# Reading a nanobody interface on gamma-glutamylcyclotransferase

The target, a gamma-glutamylcyclotransferase from an unclassified Erythrobacter: MRLFLYGVLLGDIAQGAARRLADKIDDGFPAVATGRLYVVEDAEGPFPAFVPDPAAGPVRGMVHEVEPQVMATIDIFERAGEDYDRRSIPLYAPDGTAIPAGAYCWRGPVEGLERIEHGDFARWLDESGRRPYGA

The starting nanobody: QVQLVESGGGLVQPRGSLRLSCAASGFLFSLFNQSWYRQAPGKEREMVSTIRPSDGGTNYSDSVKGRFTISRDNAKNTVYLHMNSLKPEDTAVYYCNAGFPSDLPWGQGTQVTVSS

Structure prediction before any mutation:
């Protein structure tokens, strides 16, 4: 099953619990989604919230082929059905071709959350000097 | 399908011993806190013991400390509870689950009965 990851499970970002799970995921390939990306503050560190929006700008991430047992583990980590809904959304390759994949779409409120206008969580961590959730 | 299956319960005499097993399937249980809980009739479910994924460190409730030992076999996706010096107060249905914070579905549990 294809899964789009844009946050703390990315191989270049993942630390702690996220690192152990990310090590079970293949290398994947780059893609973008369309929507809004926000920062959620937590005692364990910041993590991103993605809201799909076809009128918004790019959100950068990676697409992975994920085995069912690993997908179920990621759903538990992401609190699917609670904090996020995993939905099939269109992603775009560099040539603009649409590639459908599952993505964790934020269910919570976004009022008062910082928006990552450029849509790149890894870049936001570098700019802010913040360590990601689970570090 | 995500599933946790508890086993190894039974009827045992006071000061006896028993070993419980929890087999997880459909997900990688070892990446989470692996915990044992129990629920006696008319009481709330309470934490008994947990083992951390990061360093394998263990915690025990005061009521079982020194008598119970948690262990795991990550290759089998399984966690164990070895119970020694059992008391009638240990009579309960025992469940495994992930420690806080997790919302995994509960299994049916395994009944432990310590007779007089």
């Amino acid at each position: 099953m294809r899964l789009f990851l844009y946050g703390v499970l990315l191989g270049d970002i993942a630390q702690g619990a996220a690192r152990r799970l990310a090590d079970k995921i293949d290398d994947g390939f780059p893609a973008v989604a369309t929507g809004r990306l926000y920062v959620v503050e937590d005692a364990e560190g910041p993590f991103p919230a993605f809201v799909p929006d076809p009128a918004a700008g790019p959100v950068r991430g990676m697409v992975h082929e994920v085995e069912p047992q690993v997908m179920a583990t990621i759903d538990i980590f992401e609190r699917a059905g609670e904090d996020y809904d995993r939905r099939s959304i269109p992603l775009y390759a560099p040539d603009g071709t649409a590639i459908p994949a599952g993505a964790y779409c934020w269910r919570g409120p976004v009022e008062g959350l910082e928006r990552i206008e450029h849509g790149d969580f890894a870049r936001w961590l570098d700019e802010s000097g913040r360590r990601p959730y689970g570090a | 399908q995500v599933q946790l299956v508890e086993s190894g319960g039974g009827l045992v005499q006071p000061r006896g011993s028993l070993r419980l097993s929890c087999a997880a399937s459909g997900f990688l249980f070892s990446l989470f806190n692996q915990s044992w809980y129990r629920q006696a009739p008319g009481k709330e479910r309470e934490m008994v013991s947990t083992i951390r994924p990061s360093d394998g460190g263990t915690n025990y409730s005061d009521s079982v400390k020194g008598r119970f030992t948690i262990s795991r076999d990550n290759a089998k996706n399984t966690v164990y509870l070895h119970m020694n010096s059992l008391k009638p107060e240990d009579t309960a249905v025992y469940y495994c689950n992930a420690g806080f914070p997790s919302d995994l579905p509960w299994g049916q549990g395994t009944q432990v009965t310590v007779s007089s």

The target's site is mostly helical, including Arg20, Leu21, Lys24, Gln69, Thr73, Ile76 and Phe77, with Arg79 and Glu82 in a loop. All changes are in the binder, which is numbered sequentially rather than by an antibody scheme. Every structure and outcome here comes from computation, not experiment.

## 1. What does F27N do?

Prediction: The mutant binds more weakly than the starting design. In the binder's CDR1, Phe27 packs against the target's Thr73 and Ile76, and its backbone hydrogen-bonds to Gln69. Small, polar asparagine probably cannot replace that packing, and the model finds no reliable pose.

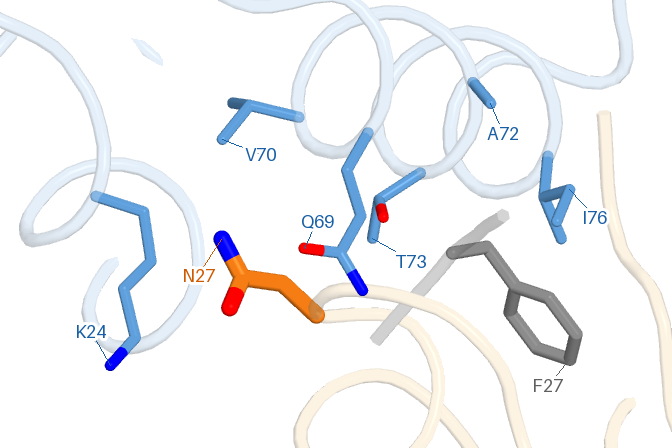
F27N overlaid on the starting pose near the target's Gln69, Thr73 and Ile76, with the old side chain gray, the new orange and target residues blue. Throughout, dashed lines are the polar contacts of just the one model drawn; some don't hold up in repeat predictions, and the text doesn't count them.

## 2. How do L31Y and P53Y fare together?

Prediction: Affinity falls. The binder's Leu31 (CDR1) rests on the target's Leu21, and Pro53 (CDR2) on the target's Arg20. Two bulky rings may crowd this helix, though the mutant's placement is too uncertain to tell.

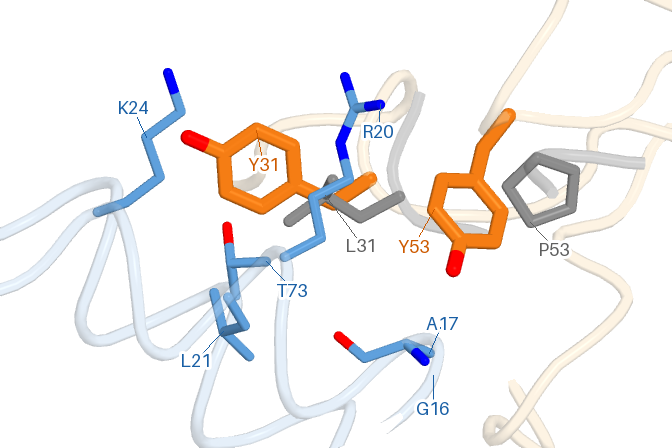
L31Y and P53Y beside the target's Arg20 and Leu21.

## 3. What about L28F with P53S?

Prediction: This pair binds worse, with no dependable pose. In CDR1, Leu28 lies against the target's Lys24 and Gln69 and makes a backbone hydrogen bond to Thr73. Phenylalanine keeps it hydrophobic, while serine makes binder position 53 polar and more flexible. The contacts do not explain the loss.

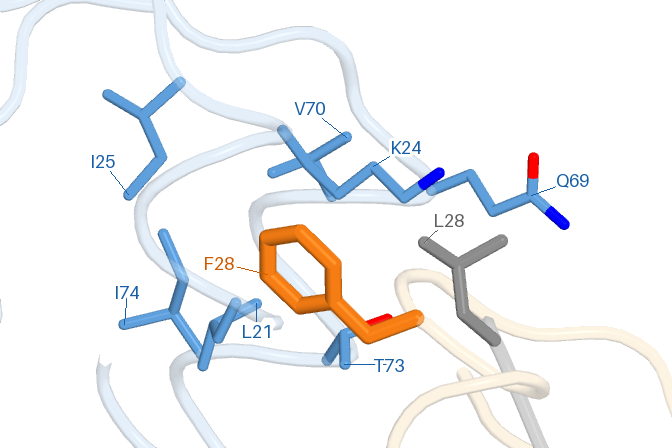
L28F overlaid on the starting pose near the target's Lys24, Gln69 and Thr73.

## 4. What happens with G26N and F32K?

Prediction: Affinity decreases, and the docking is uncertain. In CDR1, Gly26 only grazes the target's Pro68, Gln69 and Ala72, whereas Phe32 packs on Thr73 and Ile76. Lysine may bring an unwelcome charge to that largely nonpolar patch, but losing the flexible glycine could also matter.

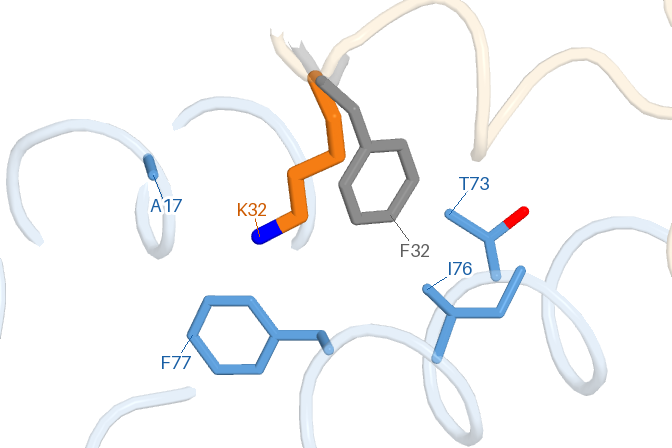
F32K overlaid on the starting pose near the target's Thr73, Ile76 and Phe77.

## 5. How does F27L compare?

Prediction: It binds more weakly and cannot be placed reliably. Leucine is hydrophobic like the binder's Phe27, so the target's Thr73 and Ile76 seem to need the ring's size or flat shape as well.

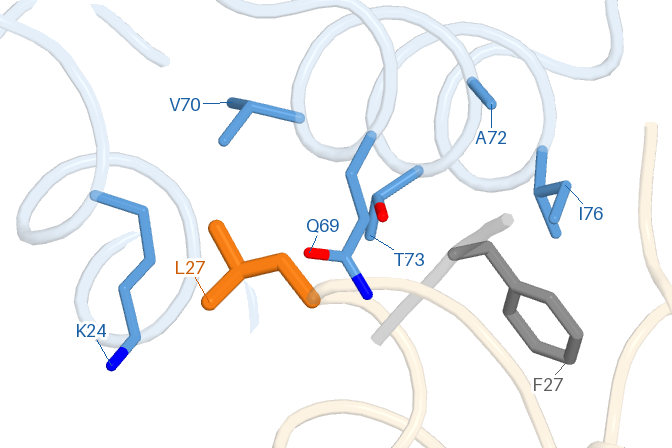
F27L overlaid on the starting pose near the target's Thr73 and Ile76.

## 6. What comes of L28R and L31V?

Prediction: Affinity falls, with no clear pose. Arginine at binder position 28 could repel the target's Lys24, while the shorter valine at 31 may not reach the target's Leu21. Either could be responsible.

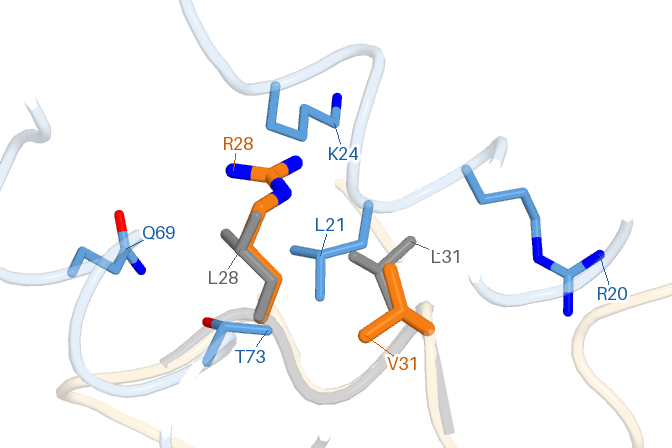
L28R and L31V overlaid on the starting pose near the target's Leu21 and Lys24.

## 7. What do G26N and L28E do?

Prediction: The mutant binds worse, and its position is unresolved. Glutamate could in principle pair with the target's Lys24, but it gives up Leu28's nonpolar packing. The accompanying loss of the binder's Gly26 clouds the cause.

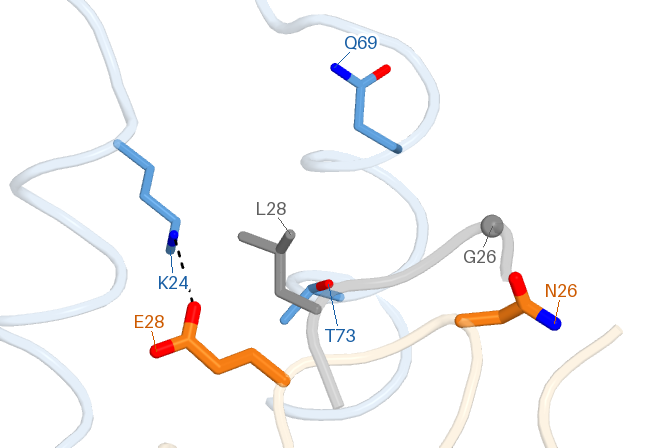
L28E and G26N, with the target's Lys24, Gln69 and Thr73.

## 8. How about F32Y plus P53D?

Prediction: Affinity decreases, and no trustworthy pose emerges. Tyrosine adds a hydroxyl where the binder's Phe32 meets the target's Thr73 and Ile76, and burying it may be costly. Aspartate replaces the proline beside the target's Arg20, but any attraction there is evidently not enough.

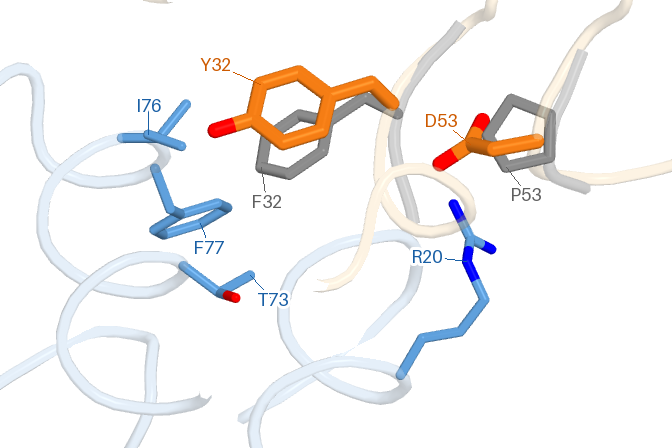
F32Y and P53D overlaid on the starting pose near the target's Arg20, Thr73 and Ile76.

## 9. What is the effect of G26E and L31R?

Prediction: Binding is weaker and the arrangement doubtful. Both changes add charge to CDR1. Arginine probably makes a poor substitute for leucine against the target's Leu21, with positive Arg20 and Lys24 nearby, though the glutamate may share the blame.

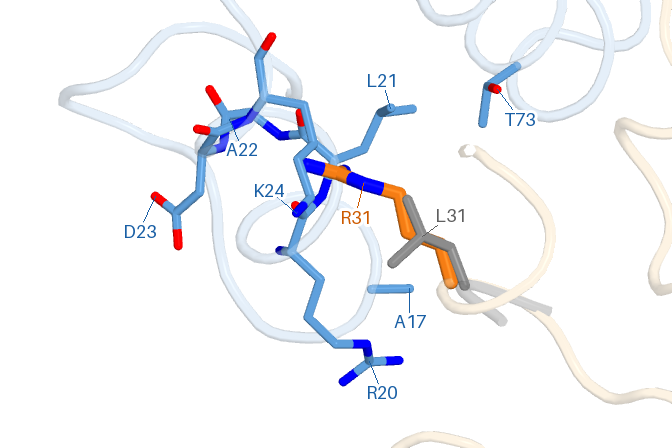
L31R overlaid on the starting pose near the target's Arg20, Leu21 and Lys24.

## 10. Where do G26T and D103I lead?

Prediction: The mutant binds worse, without a settled pose. In CDR3, Asp103 forms a salt bridge with the target's Arg79 but sits near the like-charged Glu82. Isoleucine removes both interactions and may suit those charged neighbors poorly. Threonine could also strain CDR1; every mutant replacing Gly26 has lost ground, though each carries a second change.

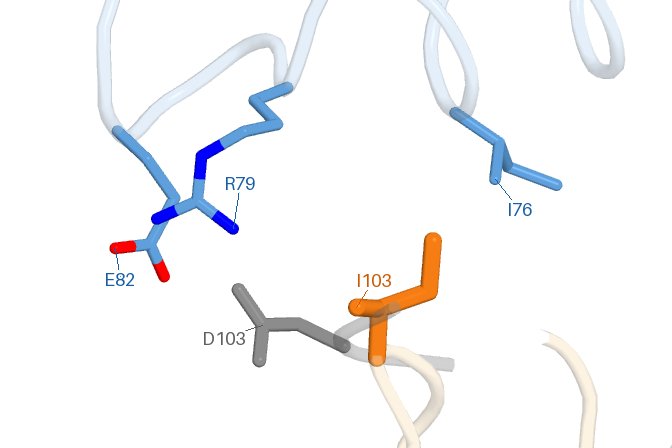
D103I overlaid on the starting pose near the target's Arg79 and Glu82.

## 11. What if L31F joins L104F?

Prediction: Affinity falls, leaving the starting design still the best so far. The binder's Leu31 and Leu104 (CDR3) pack on the target's Leu21 and Ile76, respectively. Rings may be too bulky at one or both spots, but there is no reliable pose to check.

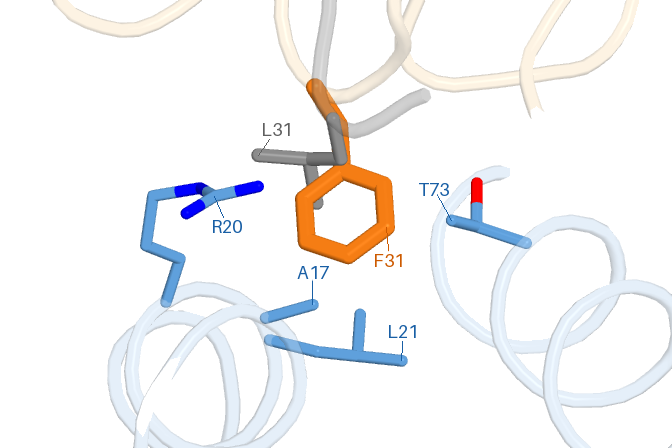
L31F beside the target's Ala17, Arg20, Leu21 and Thr73.

## 12. What does F27A do?

Prediction: It binds more weakly, with uncertain placement. Alanine removes the ring that covered the target's Thr73 and Ile76. Together with asparagine and leucine, this suggests that the binder depends on Phe27's broad aromatic face.

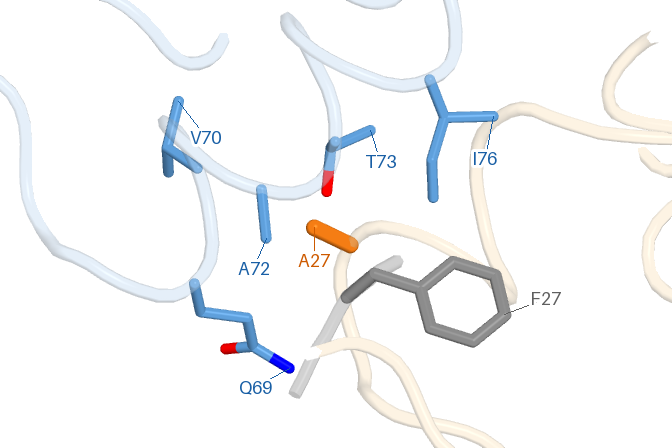
F27A overlaid on the starting pose near the target's Thr73 and Ile76.

## 13. How do L31I and S54E fare?

Prediction: The mutant binds more tightly and becomes the best design so far. Where Leu31 packed only on the target's Leu21, Ile31 also reaches Arg20 and Thr73, and its backbone hydrogen-bonds to Arg20. In CDR2, Ser54 hardly met the target's Arg20, but Glu54 forms a salt bridge with it. Better shape and complementary charge may both contribute.

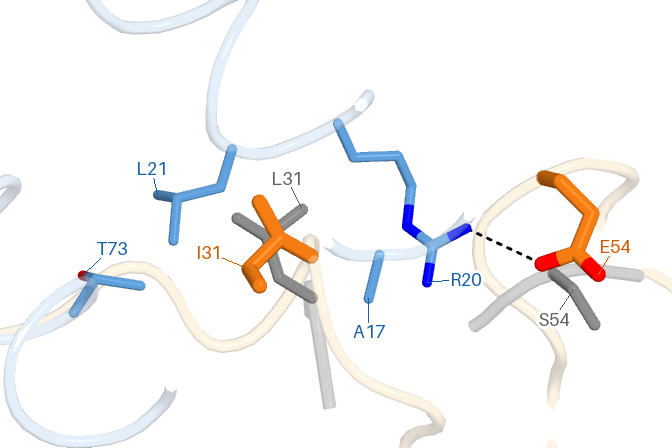
L31I and S54E with the target's Arg20, Leu21 and Thr73.

## 14. What do L28F and P53S do in this background?

Prediction: Affinity rises over the best design so far, and both changes are kept. Phe28 retains leucine's contacts and adds packing on the target's Val70 and Thr73. Ser53 trades proline's packing for a hydrogen bond to the target's Arg20.

The same pair lowered predicted affinity in mutant 3. Perhaps the binder's Ile31 and Glu54 now steady the interface enough for these contacts to form.

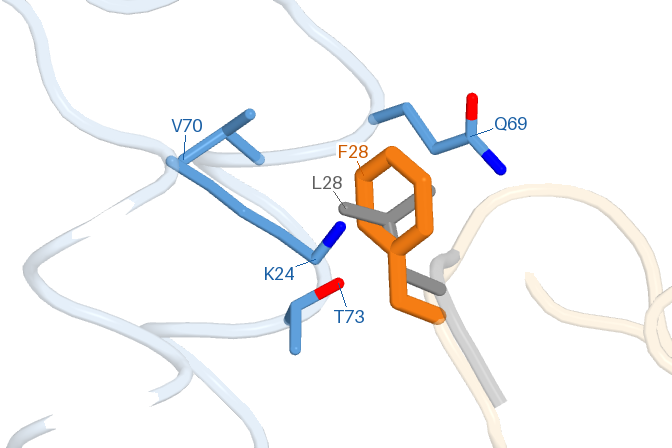
L28F with the target's Lys24, Gln69, Val70 and Thr73.

## 15. What about S30E with L104G?

Prediction: This mutant binds better still, so both changes carry forward. In CDR1, Ser30 only brushed the target's Arg20, whereas Glu30 forms a salt bridge with Lys24. Gly104 gives up most of leucine's contact with the target's Ile76, but the binder's Pro105 now packs there. The binder's Phe100 also settles on the target's Arg79, and Asp103 on Glu82. Glycine may let CDR3 rearrange, though its share cannot be separated from the salt bridge's.

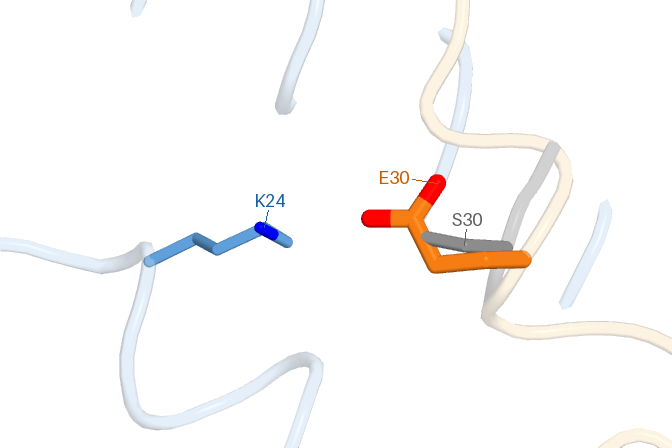
S30E with the target's Lys24.

## 16. What does D103S do?

Prediction: Affinity increases, and the change is kept. By now the binder's Asp103 packs against the target's Arg79 and Glu82 without its original salt bridge. Ser103 packs only on Glu82. It probably relieves repulsion between like charges while staying small and polar, unlike the isoleucine of mutant 10.

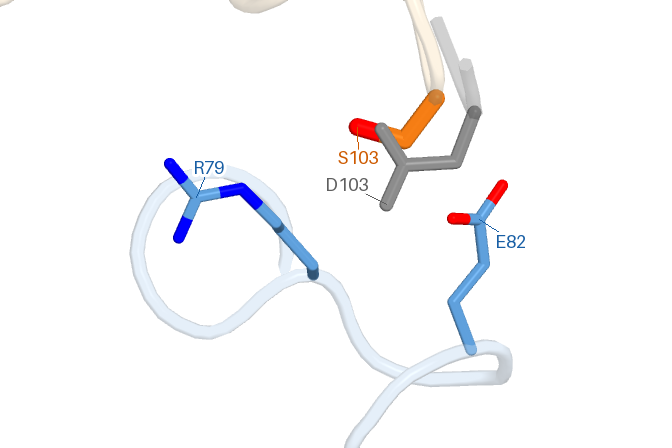
D103S with the target's Arg79 and Glu82.

## What does this target want from a binder?

Mutant 16 is the best design overall, with a confidently modelled interface and far tighter predicted binding than the start. It carries L28F, S30E, L31I, P53S, S54E, D103S and L104G.

Its sequence: QVQLVESGGGLVQPRGSLRLSCAASGFFFEIFNQSWYRQAPGKEREMVSTIRSEDGGTNYSDSVKGRFTISRDNAKNTVYLHMNSLKPEDTAVYYCNAGFPSSGPWGQGTQVTVSS

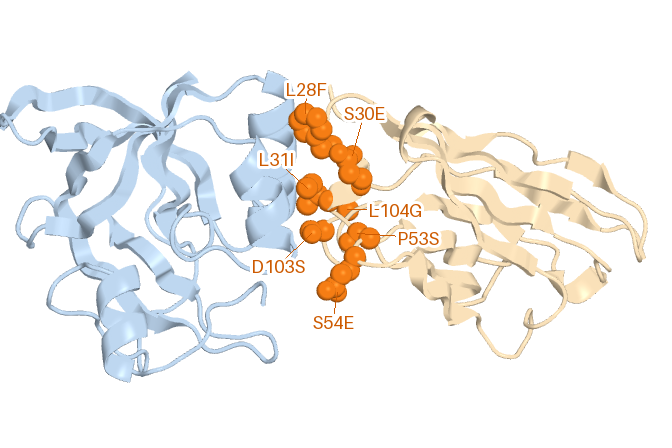
The final complex, with the target pale blue, the binder pale orange and the changed side chains as orange spheres.

The predictions favor a hydrophobic CDR1 against the target's helices. The binder's Phe27 and Phe32 cover Thr73 and Ile76, with Phe32 also reaching Phe77. Phe28 extends to the target's Val70, and Ile31 fits against Leu21. Phe27 has the clearest support, since each substitution there was tested alone.

Around that core, they favor acidic or polar partners for the target's positive residues: Glu30 for Lys24 and Ser53 for Arg20. The binder's Glu54 is less certain, as its salt bridge is not among the final contacts. In CDR3, they favor small, neutral Ser103 beside the target's Glu82, and Gly104, with Phe100 and Pro105 doing the packing.

The predictions argue against shrinking Phe27 and, more tentatively, against replacing Gly26, putting charges at binder positions 28, 31 or 32, or placing a ring at 31. Those cautions all come from the starting design, and L28F with P53S shows that an outcome can reverse once neighboring residues change.